# Swapping side chains on a minibinder for a peptidase A2 protein

The target was a peptidase A2 domain-containing protein from Thermoproteaceae, possibly a single domain of it.

Target sequence: MPIVRINYAAQNTSPADALRMNGPVITIDVEPASVIWSFAQSRGIILNGAKTVPALIDTGALITAIDRSVLNQLGYPPYGTINLATAGGTVAVPIYLVKLVLFSNVPDPRARIILDNMTIASVDLSTQQYKALIGRDILRNVILIYDGVTGQITVTY

Starting minibinder, 84 residues: DFDDDGDGDLDKDEKREFAREILKDLMKEFDLDLDEDDEEEYVEVILELYEALKKSFPNFSLDQMEKFMKQQMRFLIELDRRNR

Folding the sequences together gives this model.
């Protein structure tokens, strides 16, 4: 059973306060979906490698979304658009097929979650510290433990 | 393993036939003459796109599925043509 565990630590702040102030941010890799990567590689075509970014676990997000600048670096276009409901109304957003790797910040090489051939929305997160939102499309398949008392996050399935 | 797809809308044979029809349309669109091995490779890619889309959008119609699968495949086909 794969487990992602984050122990928040910050200089001059408790783990609980760091979690409260910054939210449940985890490290992820964003890379070309394996179906796209394998096809390109079989043709001798090299796509761009993984982009490592901070991602916020967001139970308020219907769909997982990634900052457009990160997705622009993958080297292939979006494969469609969908309408996404926001507080300011419905907006059409591009969608990409990617591979996501979710990392623990504890030393355990088995402590990662791999989500391949994953559809994600392209949005503007340029003003945020995080560059991705992990939405309910991912969270519906996991057990999320938000431990606000100790400042720890556990994601398992 | 094709027994594990779980999506419920099309069985594995129907999905493969859908993918072959998509490829047939794309071969006409791009004037492609693929040998049998290349056709099977494209079919497998289209099937993986189907499964990925169905996982993300289980309520998409087959028309919506086809549109998105074709858009991704057009990029891959153009990439392939440029590097021949």
């Amino acid at each position: 059973m794969p487990i992602v565990r984050i122990n928040y630590a910050a200089q001059n702040t408790s783990p609980a306060d760091a979690l409260r102030m910054n939210g449940p941010v985890i490290t992820i890799d964003v890379e070309p979906a394996s179906v796209i990567w394998s096809f390109a590689q079989s043709r001798g075509i090299i796509l761009n490698g993984a982009k490592t970014v901070p991602a916020l676990i967001d139970t308020g997000a219907l769909i997982t979304a990634i900052d457009r600048s990160v997705l622009n670096q993958l080297g292939y276009p979006p494969y469609g658009t969908i309408n996404l409901a926001t507080a300011g109304g419905t907006v059409a957003v591009p969608i990409y097929l990617v591979k996501l790797v979710l990392f623990s910040n504890v030393p355990d090489p088995r402590a990662r979650i791999i989500l391949d051939n994953m559809t994600i929305a392209s949005v503007d997160l340029s003003t945020q510290q995080y560059k991705a939102l992990i939405g309910r499309d991912i969270l519906r398949n996991v057990i999320l433990i938000y431990d606000g008392v100790t400042g720890q996050i556990t994601v398992t399935y | 393993d094709f027994d594990d797809d779980g999506d419920g809308d099309l069985d594995k044979d129907e999905k493969r036939e859908f993918a072959r029809e998509i490829l047939k349309d794309l071969m006409k669109e791009f004037d492609l003459d693929l040998d049998e091995d290349d056709e099977e490779e494209y079919v497998e890619v289209i099937l993986e796109l189907y499964e990925a889309l169905k996982k993300s959008f289980p309520n998409f119609s087959l028309d919506q599925m086809e549109k998105f699968m074709k858009q991704q495949m057009r990029f891959l086909i153009e990439l392939d043509r440029r590097n021949r």

The target's site included a helix bearing V35, F39 and R43, a loop bearing Y76 and P77, and strands bearing Y79, I95, N117 and T119. The binder faced it with helices 2 and 3.

All structures and binding effects here were computed, and none was measured. Each mutant was compared with the baseline, the best design up to that point.

## 1. Y42E

Binder Y42, in helix 2, rested against target F39. Versus the baseline, the Y42E mutant was probably a far weaker binder. It could not be placed reliably on the target. Trading an aromatic ring for a charge likely removed important hydrophobic packing.

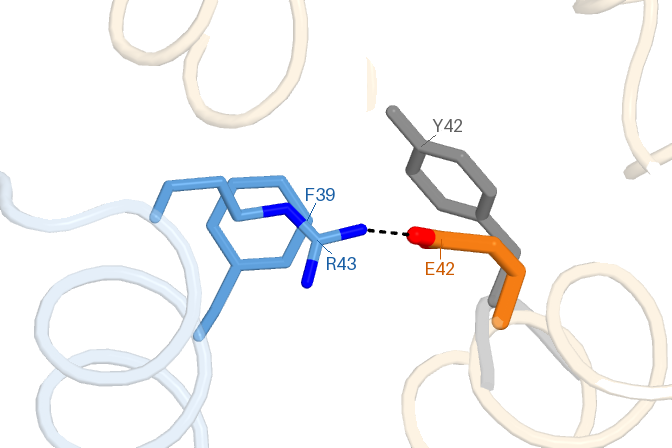
Y42E beside target F39 and R43, with the old side chain gray, the new one orange and target residues blue. Here and below, any dashes link polar atoms that lie close in one sampled model; the text counts only contacts that most of the models share.

## 2. Y42N, A52Q and Q72L

In helix 2, Y42 touched target F39 and A52 met target N117; in helix 3, Q72 touched target I36 and Y79. Given these swaps, the mutant was expected to fall far short of the baseline. N42 lost contact, Q52 kept its partner, and L72 met target Y79 and L97 as the binder shifted. Losing the ring may have contributed, though no swap was isolated.

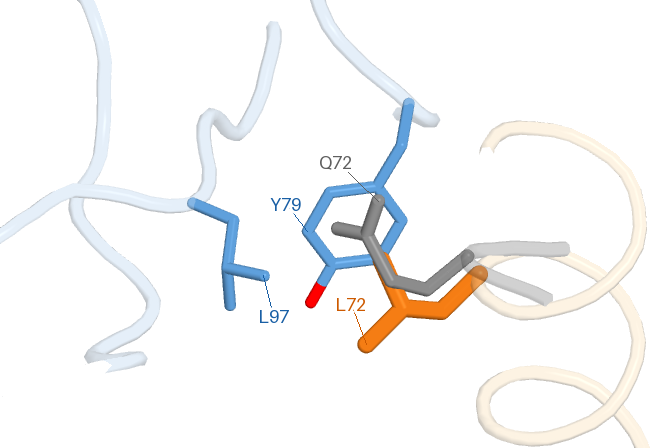
Q72L near target Y79 and L97, with the old binder overlaid on the new pose.

## 3. E48V, A52N and F75K

E48 and A52, in helix 2, touched target V35 and N117 respectively, while helix 3's F75 covered target Y76 and P77. The predicted binding call was a loss. N52 hydrogen-bonded to target Y79 and T119, and V48 added target N117, but K75 retained only target P77. Lost aromatic packing may have outweighed the new bonds.

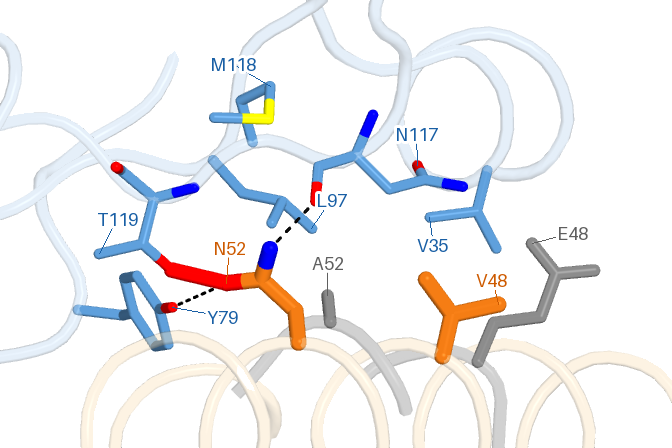
A52N and E48V among target V35, Y79, N117 and T119.

## 4. A52M, D80Q and N83D

A52 adjoined target N117. In helix 3, D80 touched target F39 and formed a salt bridge with target R43, while N83 met target I45. Predicted binding under these swaps was severely impaired. No dependable pose emerged, leaving crowding by methionine and loss of the bridge as guesses.

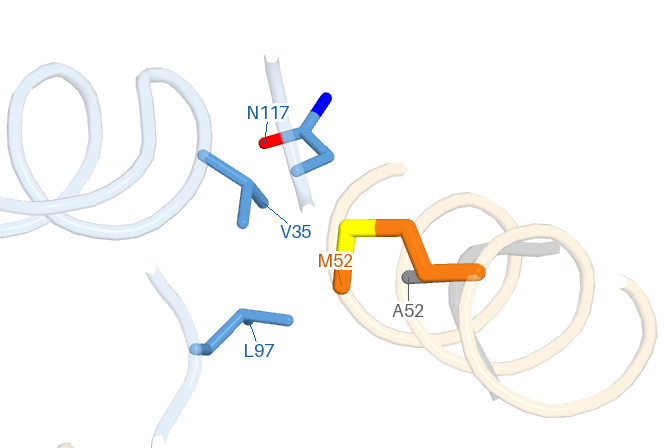
A52M near target V35, L97 and N117.

## 5. L49W, L79V and D80W

Helix 2's L49 grazed target V35 and L97, helix 3's L79 touched target A40 and I45, and D80 engaged target F39 and R43. This mutant was predicted to bind much more weakly than the baseline. Its placement was uncertain; two tryptophans may have been too bulky.

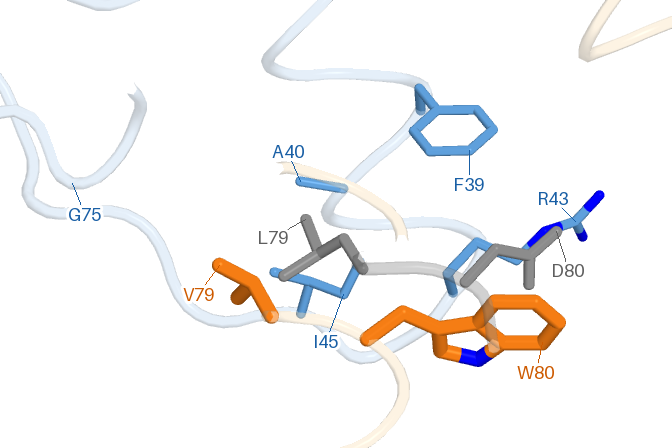
D80W and L79V beside target F39, A40, R43 and I45.

## 6. A52S

The methyl group of binder A52 lay against target N117. Given A52S, the mutant was expected to surpass the baseline, and the swap was carried forward. S52 hydrogen-bonded to the backbone of target N117 and T119 and to the latter's side chain. Binder E48 also gained a hydrogen bond to target N117. A small hydroxyl group probably satisfied these polar strand atoms without disturbing the surrounding packing.

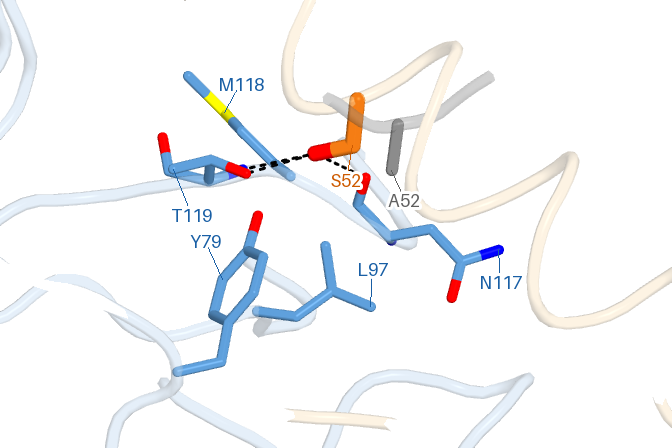
A52S beside target N117, M118 and T119.

## 7. Q72V

In the new baseline, Q72 leaned on target Y79. The computed call for Q72V was a loss. Valine kept that contact and added target L97, but the binder shifted, and its V45 and E48 left target V35. The extra hydrophobic contact apparently did not repay the disruption along helix 2.

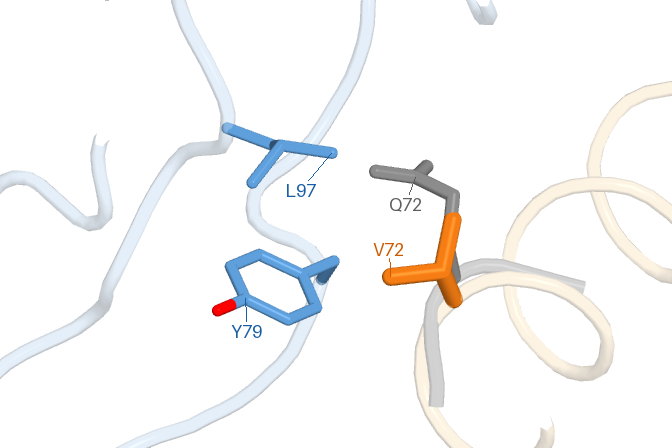
Q72V near target Y79 and L97, with the old binder overlaid on the new pose.

## 8. E39Q, S56T and Q71G

In helix 2, E39 had no lasting partner and S56 touched target T119; helix 3's Q71 touched target Y79. Modelled binding under these swaps was impaired. Q39 remained unengaged, T56 hydrogen-bonded to the backbone of target T119, and G71 only brushed target Y79. Glycine, which removes packing and tends to destabilize helices, was a plausible cause.

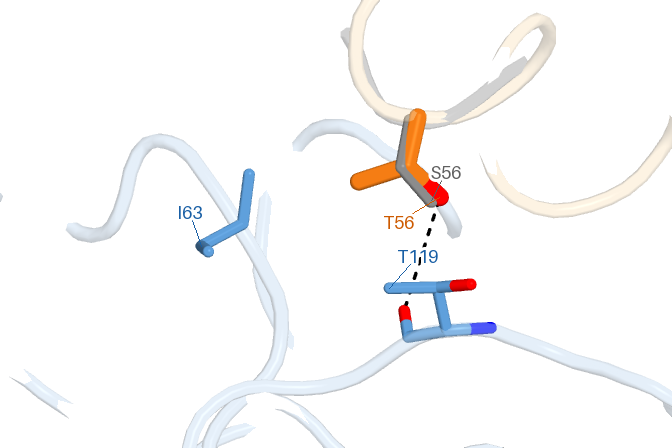
S56T beside target I63 and T119.

## 9. L53A

Binder L53, in helix 2, pressed against target Y79. Versus the baseline, L53A was probably much the weaker binder. Alanine made no stable contact, the pose moved, and binder E41 lost its salt bridge to target R43. Leucine's nonpolar bulk likely helped seat the whole helix.

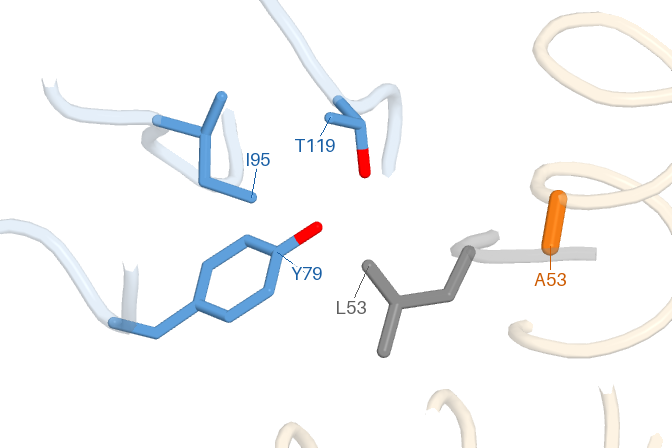
L53A near target Y79, I95 and T119.

## 10. K12E, Y42F and N83S

K12, in helix 1, made no regular contact, Y42 touched target F39, and N83 met target R43 and I45. The mutant was expected to outperform the baseline, and all three swaps were kept. F42 preserved the ring contact, S83 retained only target R43, and E12 stayed unengaged. The tyrosine hydroxyl seemed dispensable, but the contacts did not explain the gain.

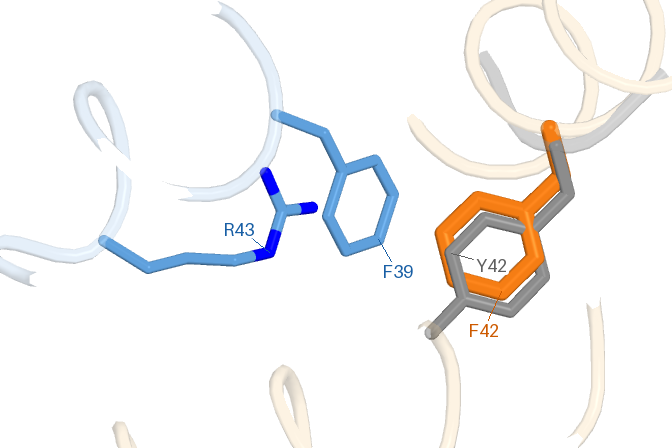
Y42F beside target F39 and R43.

## 11. L53D, F57N and Q72F

L53 and Q72 both touched target Y79, while F57, in a binder loop, nestled among target I63, I82 and I95. The predicted call was a large loss. D53 and N57 disengaged and the binder moved, although F72 reached target V35, I36, Y79 and L97. The new ring probably could not compensate for making two hydrophobic anchors polar.

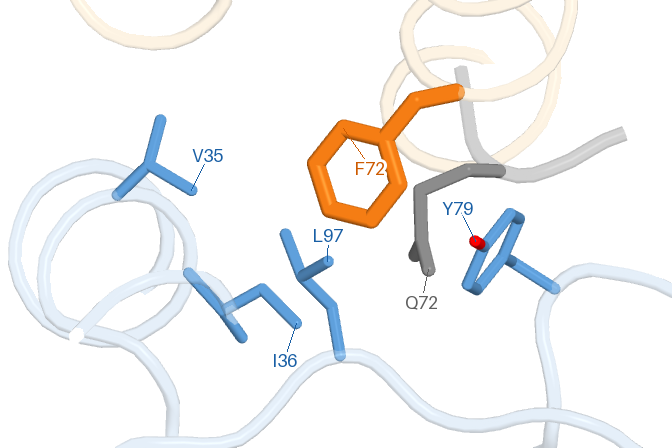
Q72F among target V35, I36, Y79 and L97.

## 12. E41L, L53A, F68L and L79F

In helix 2, E41 paired with target R43 and L53 touched target Y79. In helix 3, F68 covered target Y79, G80, I82 and I95, and L79 met target A40 and I45. Binding under these swaps was predicted to be impaired.

In a shifted pose, L41 met target F39 and S42, and F79 reached target I45, L47, Y76 and P77. However, A53 lost contact and L68 merely skimmed target Y79, suggesting that thinner packing over the strands was costly.

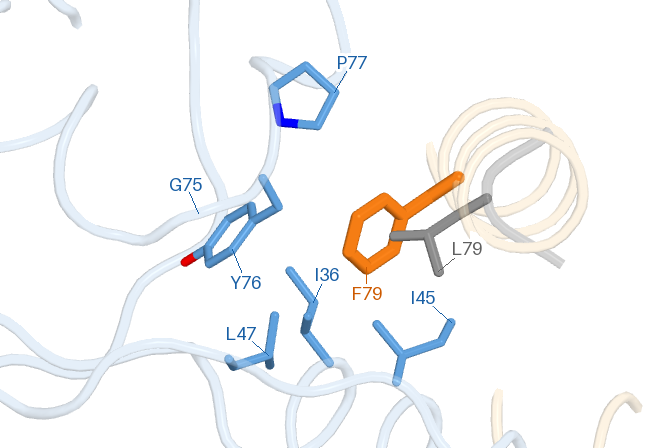
L79F near target I45, L47, Y76 and P77, with the old binder overlaid on the new pose.

## 13. D1S, Q71G and R82M

The binder's N-terminal D1 had no consistent partner, Q71 touched target Y79, and helix 3's R82 grazed target I45. Versus the baseline, this mutant was probably the weaker binder. Neither S1 nor M82 held a contact, and G71 scarcely reached target Y79. This second setback involving Q71G added suspicion, although that swap was never tested alone.

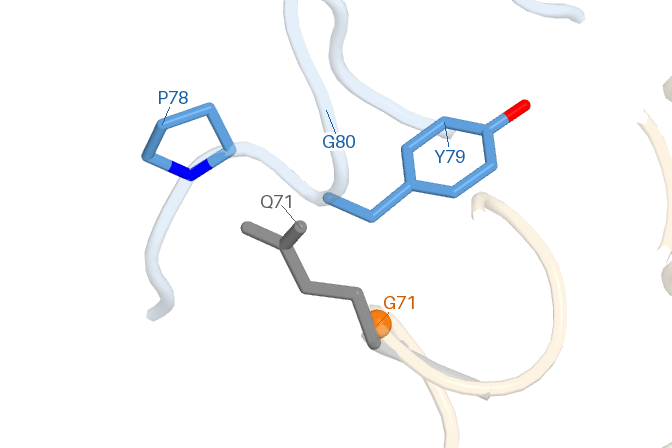
Q71G beside target P78, Y79 and G80.

## 14. Q72V

Q72 still touched target Y79, but the baseline had acquired K12E, Y42F and N83S since mutant 7. Given Q72V here, the mutant was expected to fall far below the baseline. Valine kept the contact, yet binder S52 lost its hydrogen bonds to target T119. Valine's short, branched side chain may have altered the fit at a distance.

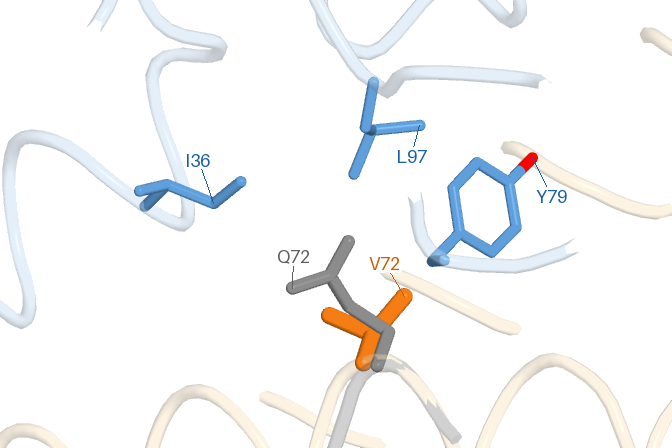
Q72V near target I36, Y79 and L97.

## 15. D38E, S56T, E78S and R82M

D38 in helix 2 and E78 in helix 3 lacked stable contacts. S56 touched target T119 and hydrogen-bonded to its backbone, while R82 brushed target I45. The computed binding call was a gain, and all four swaps were kept.

T56 preserved serine's interactions and added target I63, while the other three positions gained no contacts. Threonine's extra methyl group may have helped, but it was not isolated and had also appeared in the weaker mutant 8.

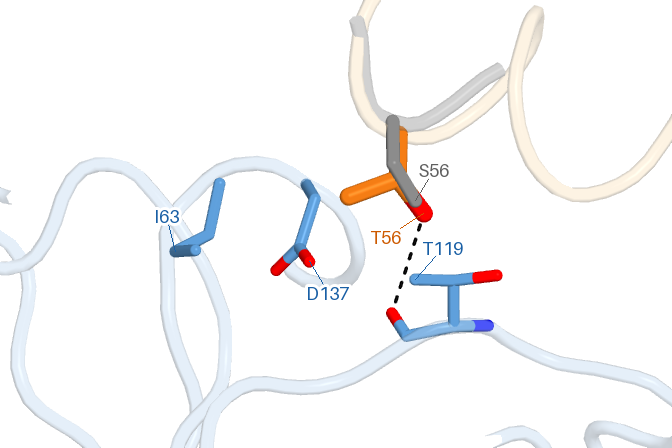
S56T beside target I63, T119 and D137.

## The resulting design and its lessons

Mutant 15 was the best overall, predicted to bind far better than the start, with a confidently modelled interface. It carried K12E, D38E, Y42F, A52S, S56T, E78S, R82M and N83S.

Final sequence: DFDDDGDGDLDEDEKREFAREILKDLMKEFDLDLDEDEEEEFVEVILELYESLKKTFPNFSLDQMEKFMKQQMRFLISLDRMSR

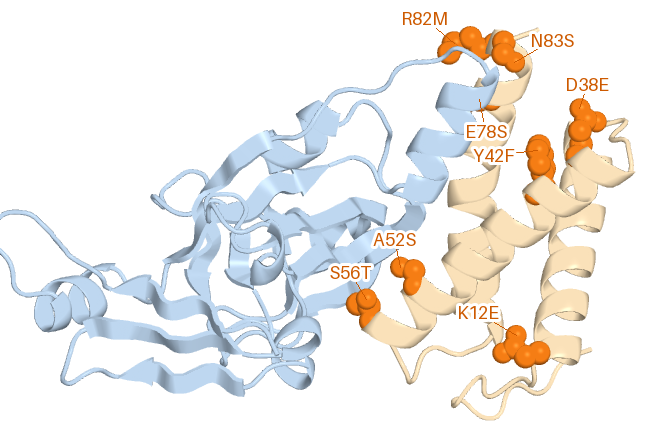
The final complex, with the target pale blue, the binder pale orange and side chains that differ from the start as orange spheres.

The predictions favored large hydrophobic side chains over the target's strands: L53 and F68 against target Y79, and F57 among the target's isoleucines. They also favored an aromatic ring at binder position 42 against target F39. F75 and L79 extended the packing, and E41 and D80 paired with target R43, though these four, like F57 and F68, were changed only in combinations.

Near target N117 and T119, the predictions favored small hydroxyl-bearing side chains, most clearly serine at binder position 52 and more tentatively threonine at 56. Glutamine remained the preferred residue at 71 and 72, beside target Y79.

They disfavored glutamate at 42, alanine at 53, valine at 72 and probably glycine at 71. Added hydrophobic contacts brought no predicted net benefit in any mutant that shifted the binder's pose.